User: The target is a response regulatory domain-containing protein from unclassified Betaproteobacteria, and the binder is a nanobody, numbered sequentially along its chain.

Target: MATNILVVDDNPDLGLTLKLALELEGYAAEIATTGTEALARQRQNPAHVVITDIFMPDSDGFELIGTVKREFPATRIIVMSGGGQKLKRDYLSSAELMGVDATLQKPFEIGDLLKVLKSF

Starting design: EVQLVESGGGLVQPGGSLRLSCVGSGRISDFLITGWYRQAPGQEPEFLARILYNGETDYADSVKGRFTISRDLAKSTVYLQMDYLKPEDTAVYYCNAWSLRNIQEAWGQGTQVTVSS

A model of the two together, with the target as the first chain:
Amino acid sequence: MATNILVVDDNPDLGLTLKLALELEGYAAEIATTGTEALARQRQNPAHVVITDIFMPDSDGFELIGTVKREFPATRIIVMSGGGQKLKRDYLSSAELMGVDATLQKPFEIGDLLKVLKSF
Amino acid sequence: EVQLVESGGGLVQPGGSLRLSCVGSGRISDFLITGWYRQAPGQEPEFLARILYNGETDYADSVKGRFTISRDLAKSTVYLQMDYLKPEDTAVYYCNAWSLRNIQEAWGQGTQVTVSS
């Protein structure tokens, strides 16, 4: 049985890299590069886990998180955060207040992501 | 951090060929994706080609049929063969890689390609 993962990040190479790394570990993974695309994919084929960046061009990652939590309460959410020092502490705190299942700071090792996934 | 070094750039006449090389400080087998980009002055970087860990390749439409990405795992090197070069191909060419161990991007410092008569 393969856990289905949706990776959401506006950088398509990061998304592809995560998809390939996860597939090597036996997960099924799909990519979205916008919040709009992510919601469309999630509604069509709900993932067990959504891994998302907060910053995306067509929507606020917090908006995506809120919608997924409301519409798909069984879906686990992992938030990735970039290295912007001035604002990253506020965004991770906000994601934690929304009750996401885990947060990871970019860059991160695949092993850290796998530990989170295995803990579900 | 992984360092990438490009080589093989230079001056070539229109219609000519060049082969660029990209060598990393680690083994190429440690990268999930390796690719080539180029940047002309005042422009954003343009994706050209990439090769995945399993050997699959992908090309930008602008270079499909003229450029070929390949690799030599024994030499830990990724190549960009560029044929039928045009003046519009003049740019700094960068290789780029994403590692398995860290979900992190690495860039080379670039190699100049100039296509001029």
């Amino acid at each position: 049985m393969a856990t289905n993962i949706l990776v959401v990040d506006d950088n398509p190479d990061l998304g592809l890299t995560l998809k390939l790394a996860l597939e090597l570990e036996g997960y099924a993974a799909e990519i979205a590069t916008t919040g709009t695309e992510a919601l469309a994919r999630q509604r069509q084929n709900p993932a067990h886990v959504v891994i998302t960046d907060i910053f995306m061009p067509d929507s606020d990652g917090f908006e995506l998180i809120g919608t997924v939590k409301r519409e798909f309460p069984a879906t686990r959410i992992i938030v990735m955060s970039g290295g912007g020092q001035k604002l990253k502490r506020d965004y991770l705190s906000s994601a934690e207040l929304m009750g996401v299942d885990a947060t990871l700071q970019k860059p991160f090792e695949i092993g850290d992501l796998l530990k989170v996934l295995k803990s579900f | 951090e992984v360092q990438l070094v490009e080589s093989g750039g230079g001056l070539v006449q229109p219609g000519g060929s060049l082969r660029l090389s990209c060598v990393g400080s680690g083994r190429i087998s440690d990268f999930l994706i390796t690719g080539w980009y180029r940047q002309a002055p005042g422009q954003e970087p343009e994706f050209l080609a990439r090769i995945l860990y399993n050997g699959e390749t992908d090309y930008a439409d602008s270079v499909k049929g003229r450029f070929t990405i390949s690799r030599d795992l024994a030499k830990s090197t990724v190549y960009l063969q560029m044929d039928y070069l045009k003046p519009e191909d003049t740019a700094v060419y960068y290789c780029n890689a994403w590692s398995l161990r860290n979900i992190q991007e690495a860039w080379g410092q670039g190699t100049q390609v100039t296509v001029s008569s």

How does it sit?

Reply: Everything here, structures and binding effects alike, is a computed estimate rather than a measurement. The binder covers a largely hydrophobic helical face. Its Leu32, Ile33, Leu52 and Tyr53 gather around target Leu20, while Tyr37, Arg50 and Trp98 meet target Asp13. In CDR3, binder Arg101 and Ile103 form backbone hydrogen bonds with target Ile110 and Phe108. This is the first template, which changes only when a design is predicted to beat it.

User: How does I33F affect affinity?

Reply: No discernible effect is predicted. Like isoleucine, Phe33 touches target Leu16 and Thr17, but it trades Leu20 for Asp13. Gains and losses may cancel, and the template keeps Ile33.

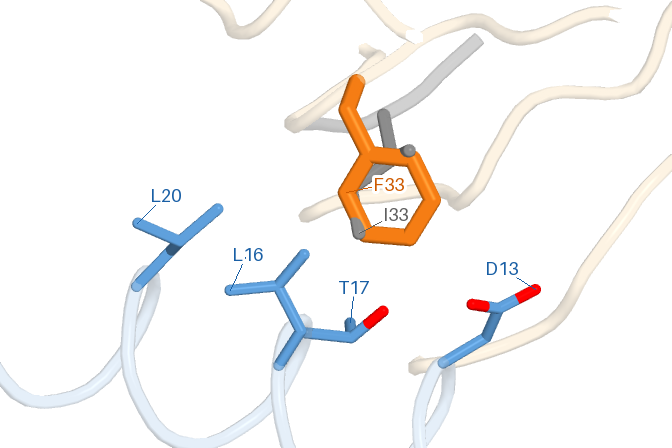
I33F beside target Asp13, Leu16, Thr17 and Leu20, with the old side chain gray, the new orange and the target's residues blue. Dashes in these pictures mark polar contacts in a single prediction; the text counts only contacts that most of the models share.

User: Does L32T make the binder stick better?

Reply: Yes, predicted binding improves. Leu32 lies against target Thr17, Leu20 and Ala21. Threonine gives up Ala21, which binder Leu100 picks up, and hydrogen-bonds to Thr17. Its hydroxyl or smaller size may help. Thr32 joins the template.

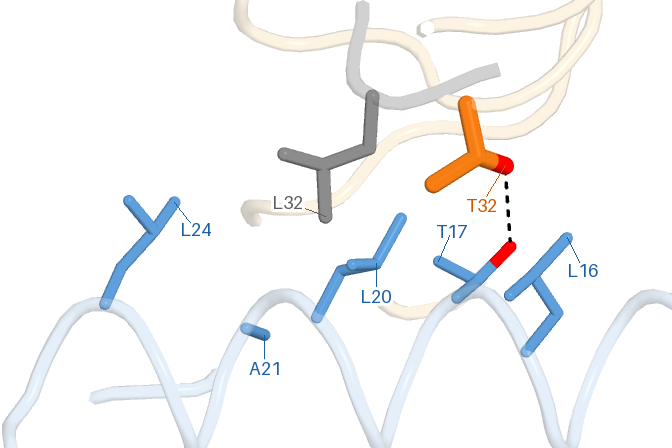
L32T near target Thr17, Leu20 and Ala21.

User: Does W98F reduce affinity?

Reply: Yes, predicted affinity falls sharply. In the template, Trp98 rests on target Asn11, Asp13 and Leu14. With phenylalanine, the model cannot place the binder reliably, perhaps because one ring covers too little of that patch.

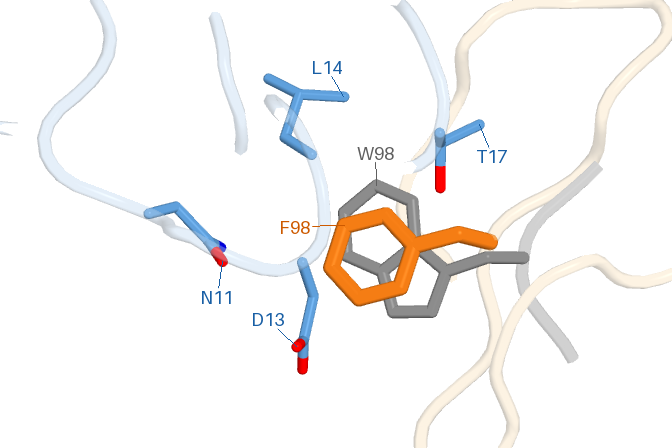
W98F with target Asn11, Asp13, Leu14 and Thr17.

User: What is the expected outcome of Y53A?

Reply: Probably much weaker binding. Tyr53 leans on target Leu20, and alanine leaves the binding position uncertain. A methyl group presumably cannot shield that leucine from water as the ring does.

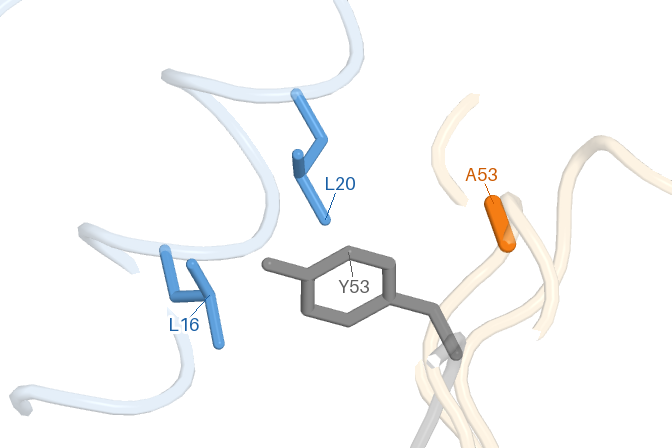
Y53A near target Leu16 and Leu20.

User: What is the effect of I33R+R101Y+N102K?

Reply: Negative, as predicted. In the template, Ile33 touches target Asp13, Arg101 bonds to Ile110's backbone, and Asn102 grazes Pro107, Phe108 and Glu109. No dependable arrangement emerges, despite new positive charges near acidic residues, and no single edit can be blamed.

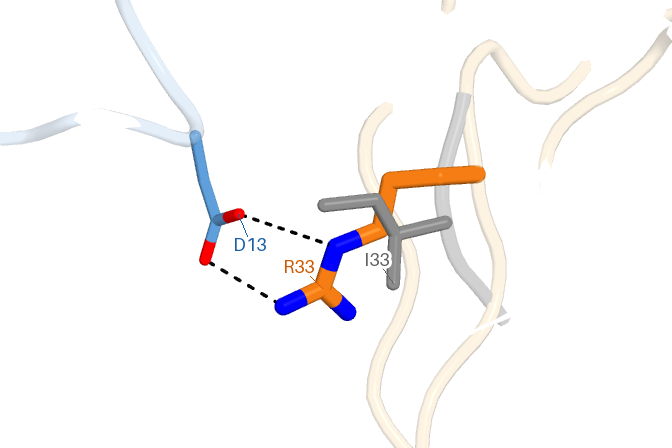
I33R beside target Asp13.

User: Is binding increased, decreased or unchanged by S99F+L100R+N102Q?

Reply: Decreased in the prediction, with no clear binding position. Ser99 and Asn102 only skim the target, whereas Leu100 sits against target Thr17, Leu20, Ala21 and Leu24. Putting a charge on that oily patch is a plausible culprit, though the edits are not separated.

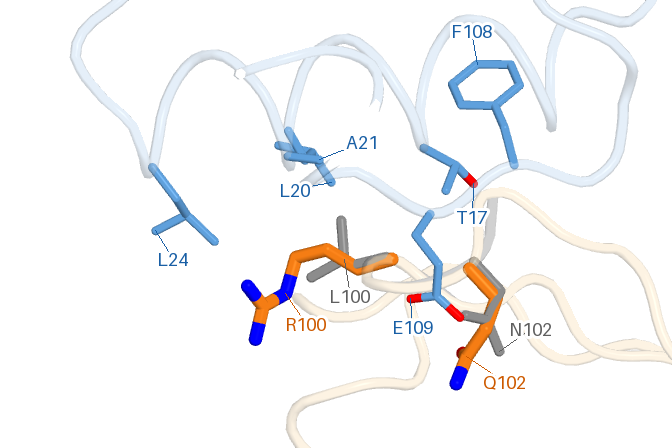
L100R and N102Q with target Leu20, Ala21, Leu24, Phe108 and Glu109.

User: Evaluate the effect of W98I on affinity.

Reply: Computed affinity drops steeply. Isoleucine yields no trustworthy complex to replace tryptophan's contacts with target Asn11, Asp13 and Leu14. Alongside W98F, this suggests that hydrophobicity is not enough and the broad indole matters.

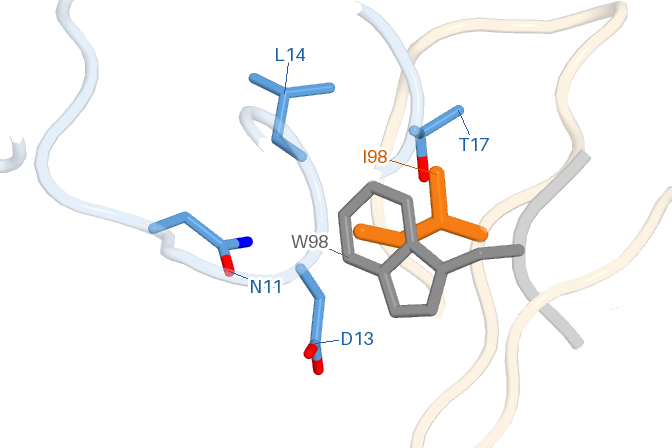
W98I with target Asn11, Asp13, Leu14 and Thr17.

User: Does Q104L improve binding?

Reply: No, it is predicted to worsen it. Gln104 rests against target Pro107, and with leucine the placement becomes doubtful. A polar amide may suit this loop contact better.

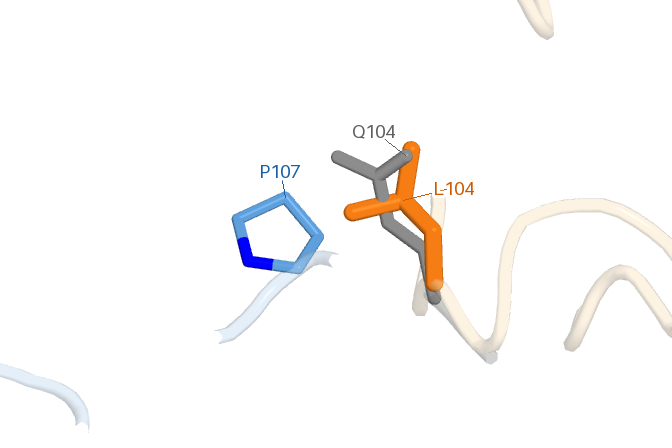
Q104L beside target Pro107.

User: Does I33L+S99R+N102T lower affinity?

Reply: Yes, modelled affinity falls a long way. Ile33 touches target Asp13, while Ser99 brushes Thr17 and Asn102 brushes the loop around Phe108. The new design has no reliable fit, and those light contacts do not reveal which edit is responsible.

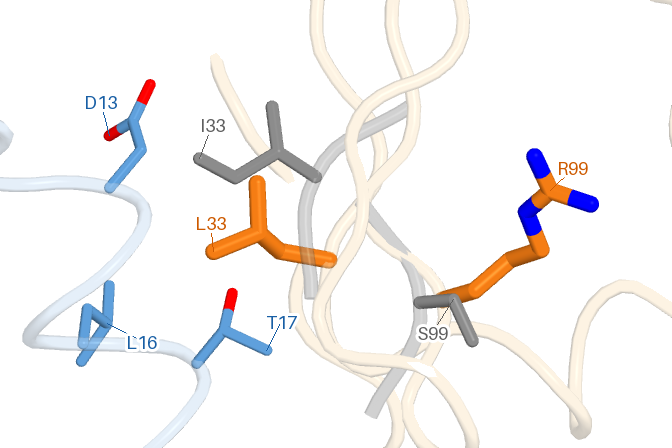
I33L and S99R near target Asp13, Leu16 and Thr17.

User: What should I expect from Q104F?

Reply: Probably greatly diminished binding. Aromatic rings often stack on proline, yet replacing the glutamine beside target Pro107 leaves no convincing complex. Both hydrophobic replacements do worse, hinting that this position prefers polarity.

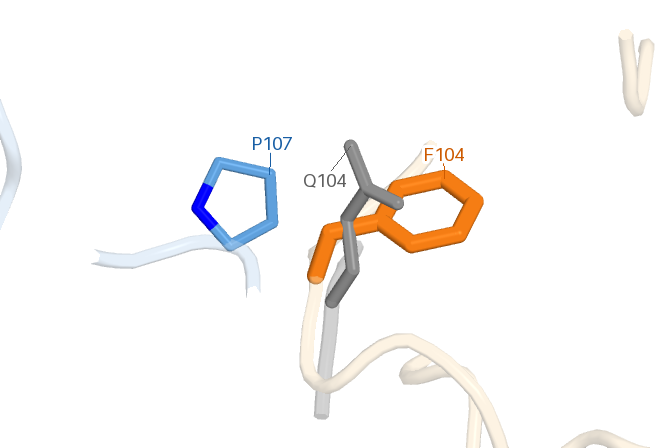
Q104F beside target Pro107.

User: What is the effect of S99D?

Reply: Positive, by prediction. Aspartate, like serine, only grazes target Thr17, although binder Arg50 gains contact with target Leu16. The residue's own contacts do not explain the improvement. Asp99 enters the template.

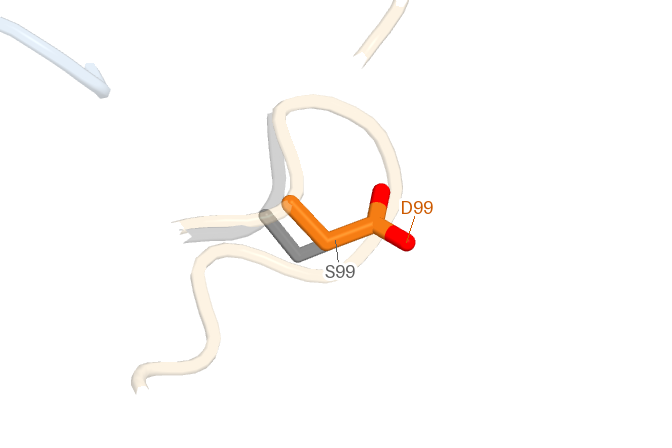
S99D, with no target residue close enough to draw.

User: Classify the effect of R101K on binding.

Reply: Essentially unchanged in the model. Lysine preserves both the positive charge and the hydrogen bond to target Ile110, which links backbones and needs no arginine side chain. The template keeps Arg101.

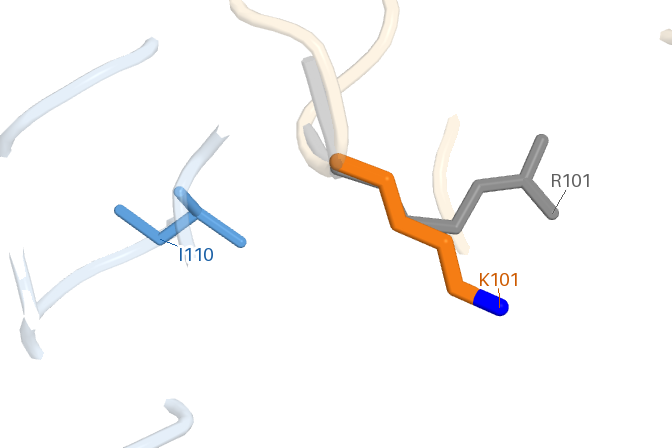
R101K beside target Ile110.

User: What does T32A do to affinity?

Reply: Predicted affinity increases. In the current template, Thr32 has no persistent target contact, whereas alanine nestles against target Thr17. Binder Ile33 shifts from Thr17 to target Asp13 and Leu16, and Tyr37 loses its hydrogen bond to Asp13. Small size seems more important at position 32 than a hydroxyl. Ala32 is carried forward.

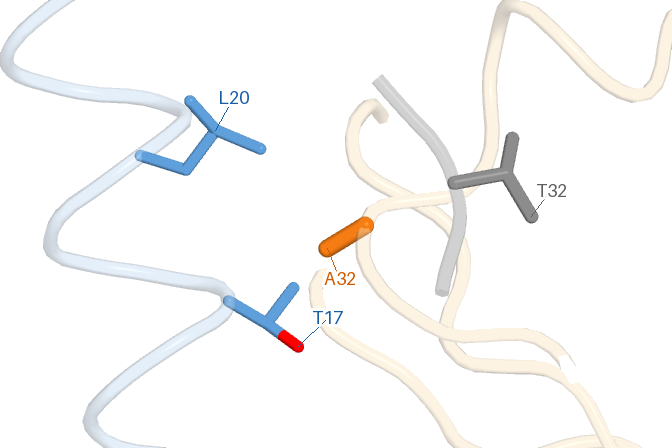
T32A near target Thr17 and Leu20, with the old binder laid onto the new pose.

User: Does I103V make it bind more tightly?

Reply: No, modelled binding weakens. Ile103 touches target Leu14, Leu18 and Phe108. Valine retains Leu18 and gains Ile110 but loses the other two. One carbon shorter, it probably fills this hydrophobic hollow less well.

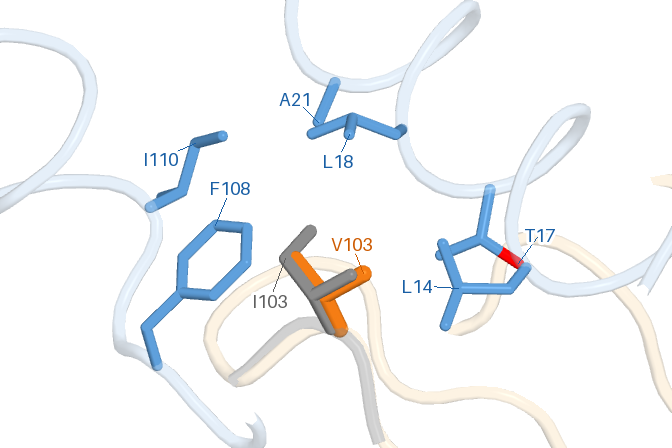
I103V among target Leu14, Leu18, Phe108 and Ile110.

User: Does R50Y reduce affinity?

Reply: Yes, computed affinity decreases. Arg50 forms a salt bridge with target Asp13, while tyrosine makes no lasting contact. Losing that charge pair is the likely cause.

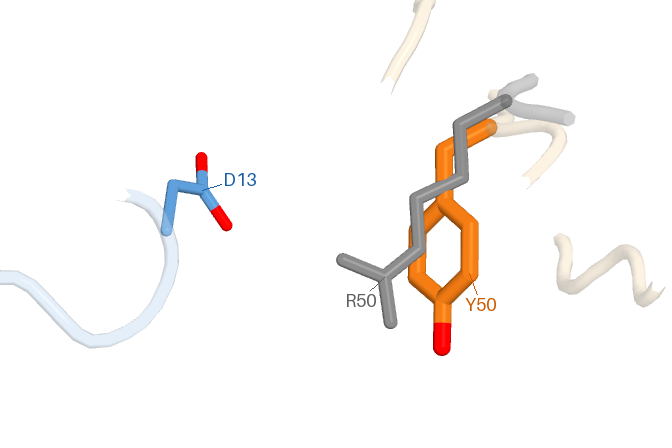
R50Y beside target Asp13.

User: What is the expected outcome of I33F+R101K+I103L?

Reply: Probably improved binding. Phe33 keeps isoleucine's contacts with target Asp13 and Leu16, and Lys101 keeps the backbone bond to Ile110. Leu103 retains target Leu18 and Phe108, exchanging Leu14 for Glu109 and Ile110. Binder Tyr37 also regains its bond to Asp13. I33F and R101K were each about neutral on earlier templates, so I103L may contribute, but it is never tried alone. All three are kept.

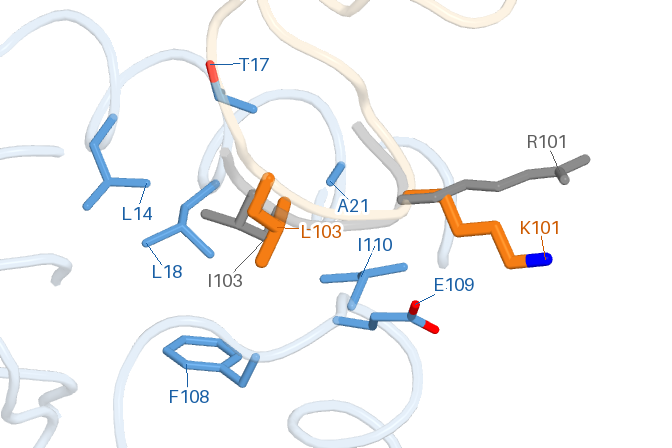
I103L and R101K near target Leu18, Phe108, Glu109 and Ile110.

User: Which design is best overall?

Reply: That last one, carrying L32A+I33F+S99D+R101K+I103L relative to the start. It is predicted to bind far better, with a confidently modelled interface.

Final design: EVQLVESGGGLVQPGGSLRLSCVGSGRISDFAFTGWYRQAPGQEPEFLARILYNGETDYADSVKGRFTISRDLAKSTVYLQMDYLKPEDTAVYYCNAWDLKNLQEAWGQGTQVTVSS

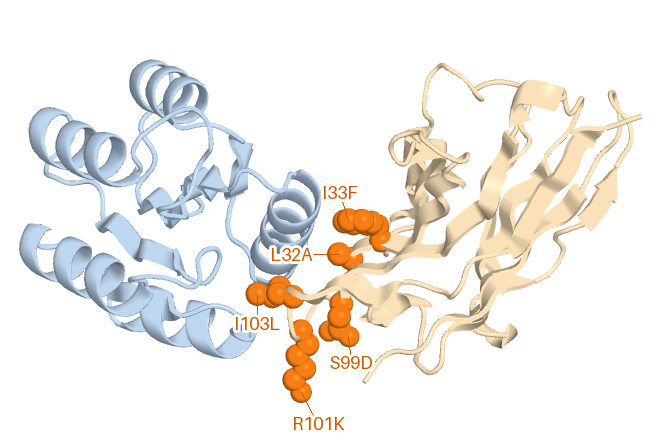
The final complex, with the target pale blue, the binder pale orange and side chains that differ from the start as orange spheres.

User: What does this target want from a binder?

Reply: The predictions favor hydrophobic cover for its helical face, with polar partners for its Asp13. On the binder, that means Trp98 over target Asp13, Leu14 and Thr17, and Leu52, Tyr53 and Leu100 around target Leu20. Arg50 supplies the salt bridge to Asp13 and Tyr37 a hydrogen bond.

Binder position 32 does best small, and 33 accepts isoleucine or phenylalanine. Position 103 suits leucine or isoleucine against target Leu18 and Phe108, while 101 bonds through its backbone with either arginine or lysine. Aspartate is favored at 99, for unclear reasons.

The predictions argue against shrinking Trp98, Tyr53 or residue 103, removing Arg50's charge, or making Gln104 hydrophobic. A charge at position 100 is also suspect, though that evidence comes only from combined edits.